Substitutions in a minibinder against a YwqK family antitoxin

The target was a toxin-antitoxin system YwqK family antitoxin from Pseudomonadota.

Target sequence: MNKYLKLSLILFLIYSCSTNEVKEPVDCVNMVYKEGMAYFEDQVFSGSCIVYTGDKKMNQLLSFKRGAPSGVHEGYYYPGEELEFRGNRKRGEIHGDYQRYHLNGEVHMSGKLKKGFRVGLWSIYDNKGKLLEERKYFNGKIIDSTTYINE

Starting binder sequence: EELTEKEIEKVFYEVKNEIMKLSPKEGKKVFLSFIKSLSGEELEIFMNLLAQRFGGSVNLFLQDLDIDPETVAKIVKEKGEEALELFEKALKQ

Folding the sequences together gives this model.
Amino acid sequence: MNKYLKLSLILFLIYSCSTNEVKEPVDCVNMVYKEGMAYFEDQVFSGSCIVYTGDKKMNQLLSFKRGAPSGVHEGYYYPGEELEFRGNRKRGEIHGDYQRYHLNGEVHMSGKLKKGFRVGLWSIYDNKGKLLEERKYFNGKIIDSTTYINE
Amino acid sequence: EELTEKEIEKVFYEVKNEIMKLSPKEGKKVFLSFIKSLSGEELEIFMNLLAQRFGGSVNLFLQDLDIDPETVAKIVKEKGEEALELFEKALKQ
């Protein structure tokens, strides 16, 4: 086999692997779960899908990497589809930085999760950006808080 | 007369929007009152909606309100084992 044919085959295989990734979100209703792995059209799924409401508004965006929930997880307000929250999944669980927003797009809550549970310091703001409360979480439970006086 | 799935879904979105305007303590009271107001059949429909359309966010929502999932499970169990099974399924997503 000549050198150029071999290189062409190698580049084709690399390109074929990179084009298997789904770029546009699909409808999550078409996902099939087998043994904790997500499949779309009988293929292990990498990409994102949208969970729709009954009247076809976006409710959530879920991301998958090789069949496992991984990457961006967003939720949207009904019916305007404004961003309600953004977080990330790691090995199936919500993990890391998380933000929830007021309807007007200002931050409502921010903090971190570990294995799907809120941990550490969380800040809560009004819809004008004023700090209202700081909460301390341990494994998803509030263990301390400070409320700030509004004028 | 019992609510349809479509009606239950829309009422829940309105309840959720109001809850987010309240303190966690007040929001918790509103949410628990909402689920208590549903019949056993309506509650089963609602839990199925949670499992099918709100999966992945149910646990986050309960944490927002400082609600122990067991509190919800007890209320749901009183109205039917089918609804409880669906609630537990929704939590695992």
């Amino acid at each position: 086999m000549n050198k150029y044919l071999k290189l062409s085959l190698i580049l084709f295989l690399i390109y074929s692997c990179s084009t298997n990734e789904v770029k546009e979100p699909v409808d999550c209703v078409n996902m099939v779960y087998k043994e904790g792995m997500a499949y779309f059209e009988d293929q292990v799924f990498s990409g994102s899908c949208i969970v729709y409401t009954g009247d076809k508004k976006m409710n959530q965006l879920l991301s998958f990497k090789r069949g496992a929930p991984s990457g961006v997880h967003e939720g949207y307000y009904y019916p305007g589809e404004e961003l309600e929250f953004r977080g990330n999944r790691k090995r199936g669980e919500i993990h890391g930085d998380y933000q929830r927003y007021h309807l007007n797009g200002e931050v409502h809550m921010s903090g971190k999760l570990k294995k799907g549970f809120r941990v550490g310091l969380w800040s809560i703001y009004d819809n004008k950006g004023k700090l209202l409360e700081e909460r301390k979480y341990f494994n998803g439970k509030i263990i301390d808080s400070t409320t700030y006086i509004n004028e | 007369e019992e609510l349809t799935e479509k009606e239950i879904e829309k009422v829940f979105y309105e309840v959720k929007n109001e809850i987010m305007k309240l303190s966690p303590k007040e929001g918790k009271k509103v949410f628990l009152s909402f689920i208590k107001s549903l019949s056993g059949e309506e509650l089963e429909i609602f839990m199925n909606l949670l499992a099918q359309r709100f999966g992945g966010s149910v646990n986050l929502f309960l944490q927002d309100l400082d609600i122990d999932p067991e509190t919800v499970a007890k209320i749901v169990k009183e109205k039917g084992e089918e609804a409880l099974e669906l609630f537990e399924k929704a939590l695992k997503q």

All structures and binding outcomes here were predicted by computer, not measured.

The first design, S33D/G55I, was predicted to render the binder more potent than the starting sequence. Position 33, in helix 2, made no lasting target contact before or after. In a binder loop, however, isoleucine packed against target L62 where G55 had touched nothing consistently. This hydrophobic contact was the likelier benefit, though neither substitution was tested alone. The pair became the running best.

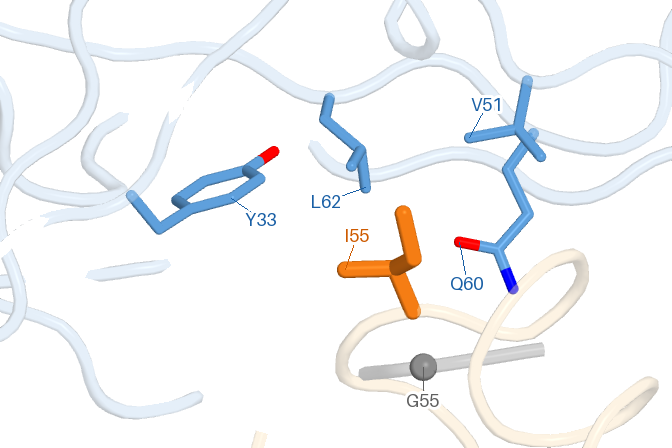
G55I near target V51, Q60 and L62, with the old side chain gray, the new one orange and target residues blue. Each close-up shows one of several predicted models, with close polar atoms joined by dashes; the text follows the consensus of the predictions, so the two can differ.

The G56A/Q63K variant performed far worse in the prediction than the running best. Loop position 56 kept its backbone hydrogen bond to target R89. In helix 4, K63 retained glutamine's hydrogen bonds to target G116 and R118 but stopped resting against R118. A positive charge may have been unwelcome beside that arginine.

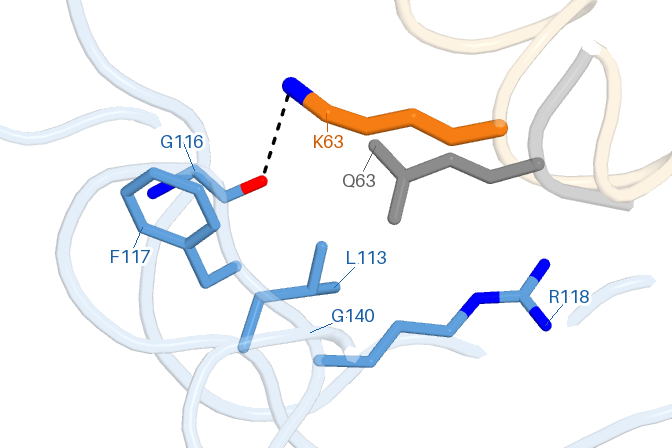
Q63K beside target G116, F117 and R118.

With G56A alone, computed affinity improved over the running best. Alanine gave up the backbone bond to target R89 and set its methyl group against target I94, while binder I55 gained backbone hydrogen bonds to target Q60 and H73. The less flexible residue may have settled the loop. G56A was carried forward, and its result implicated Q63K in the previous decline.

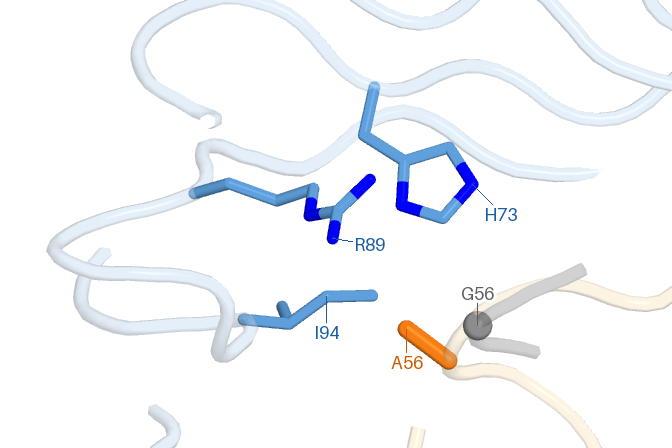
G56A with target H73, R89 and I94.

In silico, E9Q/Q93Y greatly lowered affinity. In helix 1, Q9 still bonded to the backbone of target G54 but lost glutamate's packing on target T53. At the previously unengaged C-terminus, Y93 reached target Y33 and R89. Meanwhile binder I55 lost target L62 and H73, so the new contacts may have come at the loop's expense.

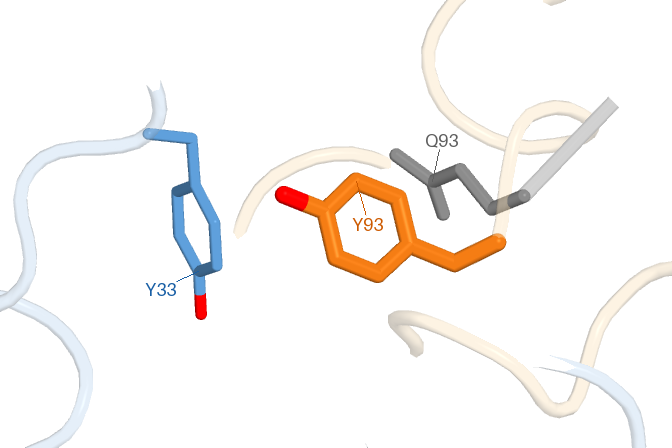
Q93Y beside target Y33.

F54Q/N59M left the binder's predicted potency about unchanged. Loop residue 54 exchanged aromatic packing on target N59 for a backbone hydrogen bond to target Q60. In helix 4, M59 lost asparagine's bond to target G116. New hydrogen bonds from binder R53, I55 and S57 may have compensated. The running best stayed as it was.

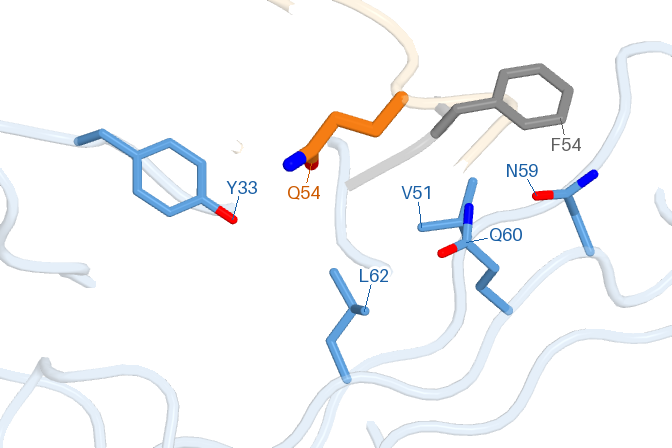
F54Q near target V51, N59 and Q60.

The N59Q/Q63K variant was predicted to perform far worse than the running best. Binder Q59 lost the bond to target G116. Binder Q63 had hydrogen-bonded to the backbone of target G116 and R118 and packed on F117, R118 and G140, whereas lysine only grazed G116 and R118. Since the preceding design had tolerated losing the bond at 59, Q63K was the stronger suspect.

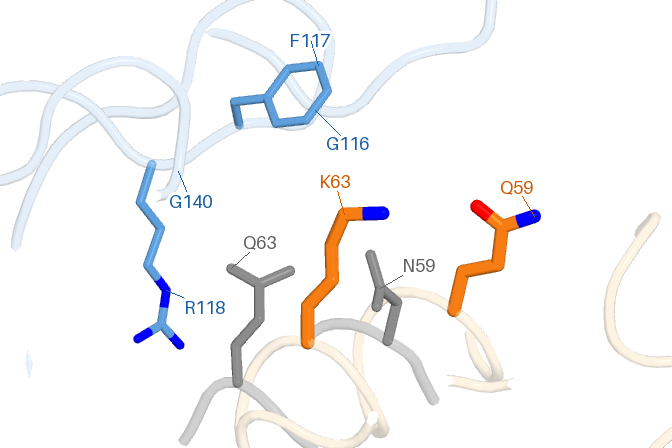
N59Q and Q63K facing target G116, F117, R118 and G140.

For E9D/R53L, modelled affinity fell far below the running best. The shorter D9 kept its bond to target G54 but no longer packed on T53. In helix 3, L53 lost arginine's packing on target V51 and T53, and its backbone bond moved from target N59 to Q60. Both substitutions shortened side chains that had covered this patch, and either could have been responsible.

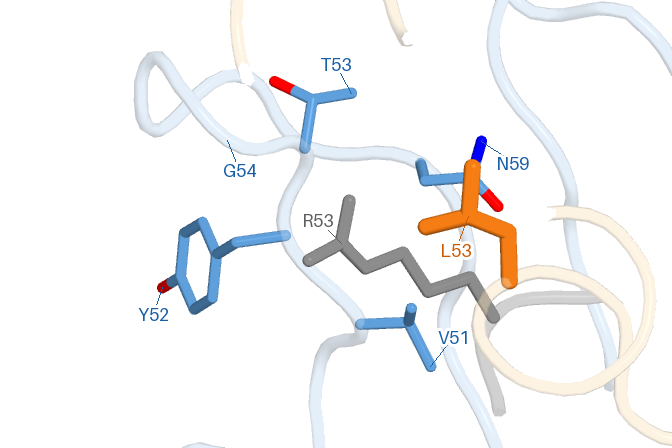
R53L near target V51, T53 and N59.

Y13F/Q93R was expected to raise affinity. In helix 1, phenylalanine packed on target T53 and Y78 just as tyrosine had, suggesting that the hydroxyl was dispensable. R93 only brushed target G92, where glutamine had made no lasting contact. These small differences did not explain the gain. Both substitutions joined the running best.

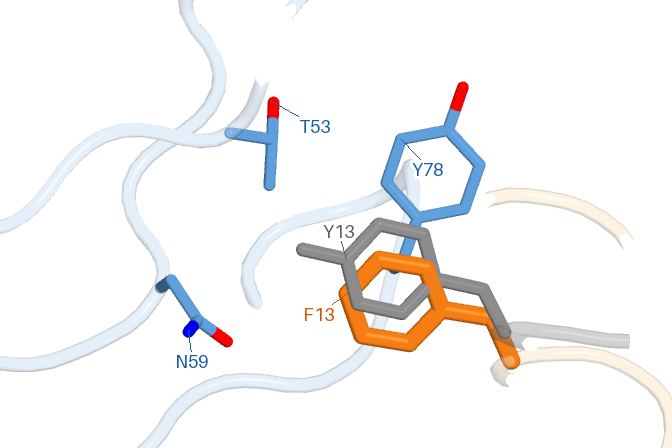
Y13F with target T53, N59 and Y78.

R53L/I55S rendered the binder far less potent in the prediction. L53 made backbone bonds to target N59 and Q60 but lost arginine's packing on V51. Small, polar S55 lost isoleucine's packing on target L62 and its backbone bonds to Q60 and H73. Side-chain packing may have been what held this backbone in position.

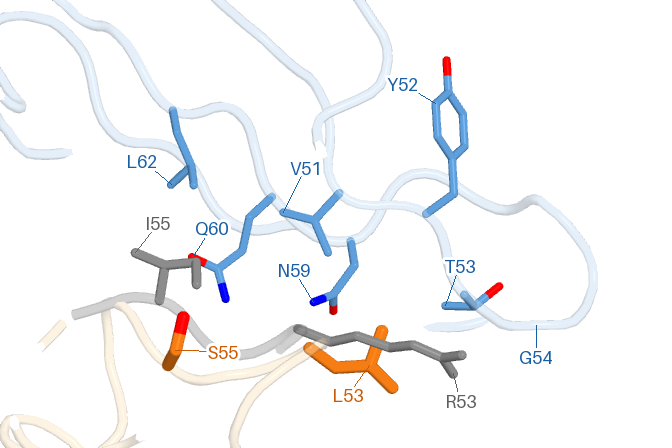
R53L and I55S near target V51, Q60 and L62.

The Q63V variant's computed performance was far worse than that of the running best. Valine packed on target R118 but lost glutamine's hydrogen bonds to the G116 and R118 backbone, along with its packing on F117 and G140. A short hydrocarbon side chain apparently could not replace the amide's reach and polarity.

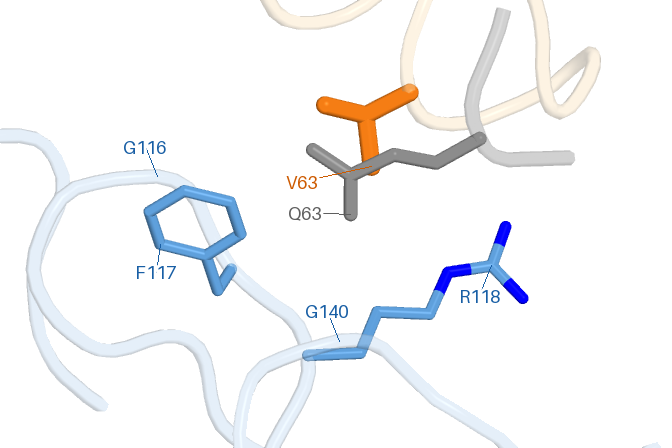
Q63V beside target G116, F117, R118 and G140.

With L60I, predicted affinity declined sharply relative to the running best. This helix 4 residue kept leucine's packing on target Y98 and L113 and added I94, so the contacts did not explain the drop. Isoleucine branches closer to the backbone, which may have suited the helix or this hydrophobic patch less well.

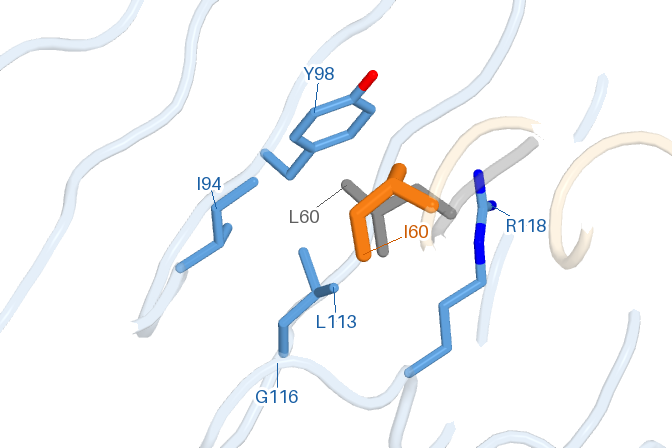
L60I among target I94, Y98 and L113.

In silico, K6E/N59K did not appreciably alter affinity. In helix 1, K6 had only skimmed target G54, and glutamate made no lasting contact. Binder K59 traded asparagine's hydrogen bond to target G116 for packing on G116 and F117, again suggesting that this bond was replaceable. Neither substitution was kept.

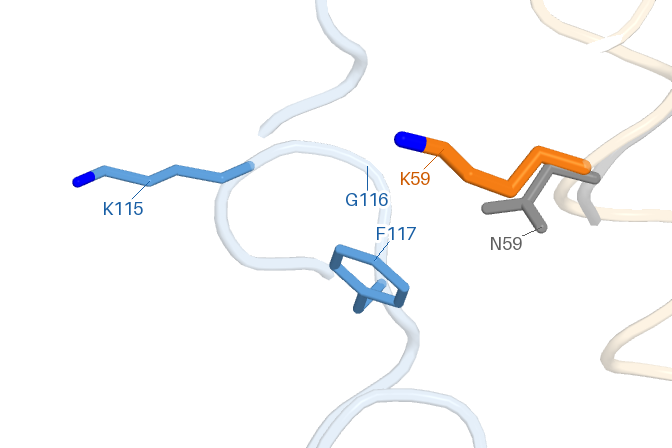
N59K with target K115, G116 and F117.

I55S/D66L was predicted to make the binder far less potent. Serine again lost isoleucine's contacts with target Q60, L62 and H73. In the loop after helix 4, L66 packed on target I142, which aspartate had scarcely reached. That added contact did not rescue the design, and suspicion fell on I55S, although it was never tested alone.

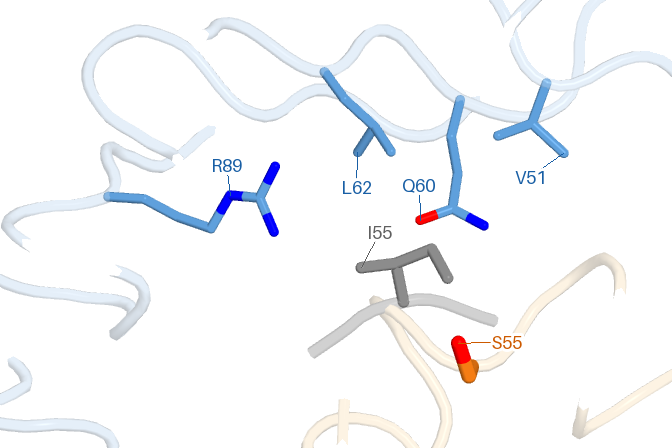
I55S near target V51, Q60 and L62.

In the model, the F54L variant performed far worse than the running best. Leucine replaced the ring's packing on target N59 with a backbone hydrogen bond, and neighbouring binder I55 lost target Q60 and L62. The ring alone seemed an insufficient explanation, since F54Q/N59M had been tolerated. That design had preserved I55's packing on L62, which may have been the difference.

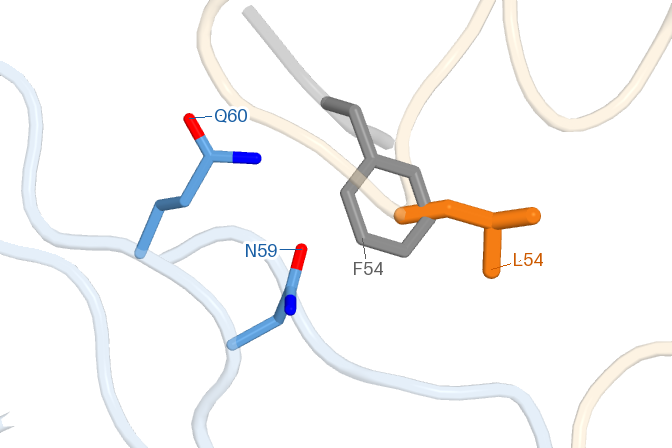
F54L beside target N59 and Q60.

For N17D/F54Y, computed affinity declined relative to the running best. Position 17, in helix 1, went from lightly touching target Y77 and Y78 to brushing only Y77. Tyrosine preserved phenylalanine's packing on target N59. Elsewhere, binder D64 lost its salt bridge to target R118, a possible cost that could not be assigned to either substitution.

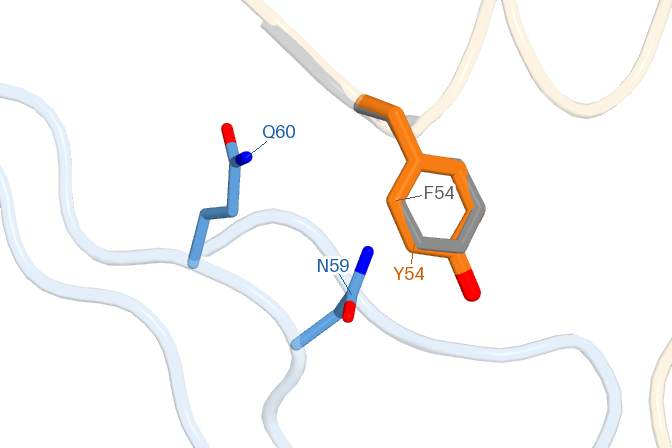
F54Y beside target N59 and Q60.

Q63Y was expected to lower affinity greatly. Like valine, tyrosine packed on target R118 but lost glutamine's backbone partners, G116 and R118, and its packing on F117 and G140. A new salt bridge from binder D66 to target R135 did not make up for this. The site seemed to need a slender, neutral hydrogen-bonding group.

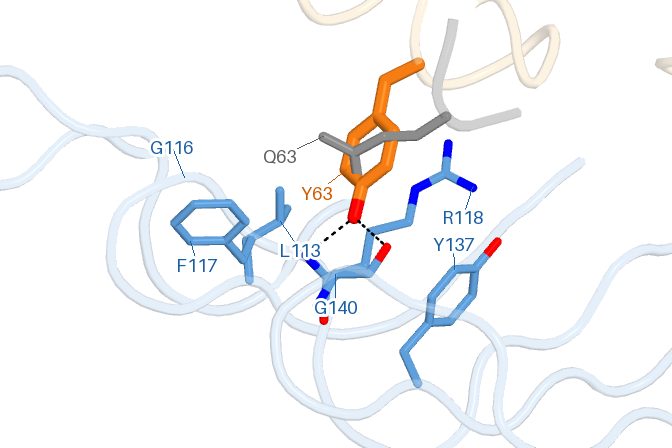
Q63Y near target G116, F117, R118 and G140.

E9P/I55W rendered the binder far less potent in silico. Proline, which tends to disrupt helices, lost glutamate's contacts with target T53 and G54. Tryptophan kept none of isoleucine's contacts with target Q60, L62 and H73, perhaps because it was too bulky. Either loss could have driven the decline.

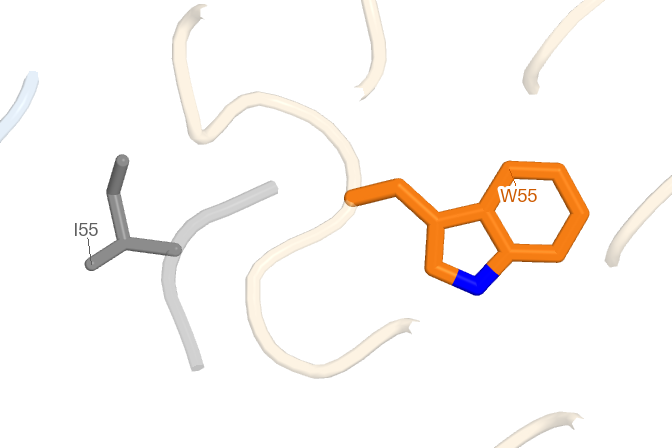
I55W with the old binder laid onto the new pose and no target residue near enough to draw.

The best design overall carried Y13F/S33D/G55I/G56A/Q93R. It was predicted to bind far better than the starting binder, with a confidently modelled interface.

Final binder sequence: EELTEKEIEKVFFEVKNEIMKLSPKEGKKVFLDFIKSLSGEELEIFMNLLAQRFIASVNLFLQDLDIDPETVAKIVKEKGEEALELFEKALKR

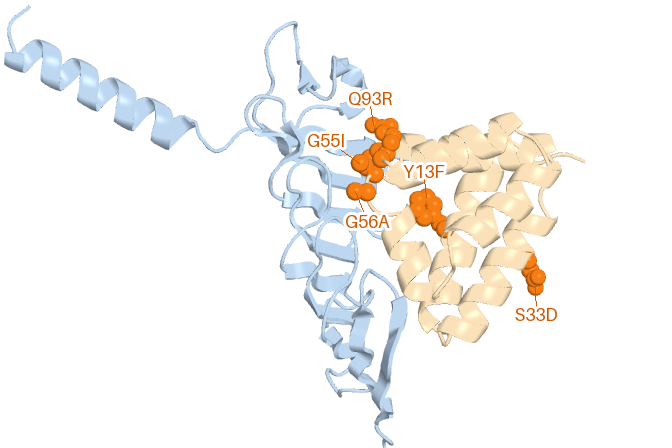
The final complex, with the target pale blue, the binder pale orange and side chains differing from the start as orange spheres.

In the binder's central loop, the predictions favored a medium-sized hydrophobic residue, I55, against target L62, and a small one, A56, against I94. Just before them, they favored the long R53 on target V51 and F54 on target N59, though glutamine at 54 was tolerated in one pairing. In helix 4, they favored leucine at 60 against target Y98 and L113, and glutamine at 63 bonding to the backbone of target G116 and R118. Binder position 59 was more forgiving.

In helix 1, the favored design placed E9 by target T53 and G54, and an aromatic ring at 13 against T53 and Y78. It also kept salt bridges from binder K16 to target E84 and from binder D64 to target R100 and R118, with binder M20 packed on target Y77, R100 and H108, though these binder positions were never varied.

The predictions argued most directly against F54L, L60I, and lysine, valine or tyrosine at 63. Designs that changed E9, put leucine at 53, or put serine or tryptophan at 55 also fared much worse in the model, although always alongside a second substitution.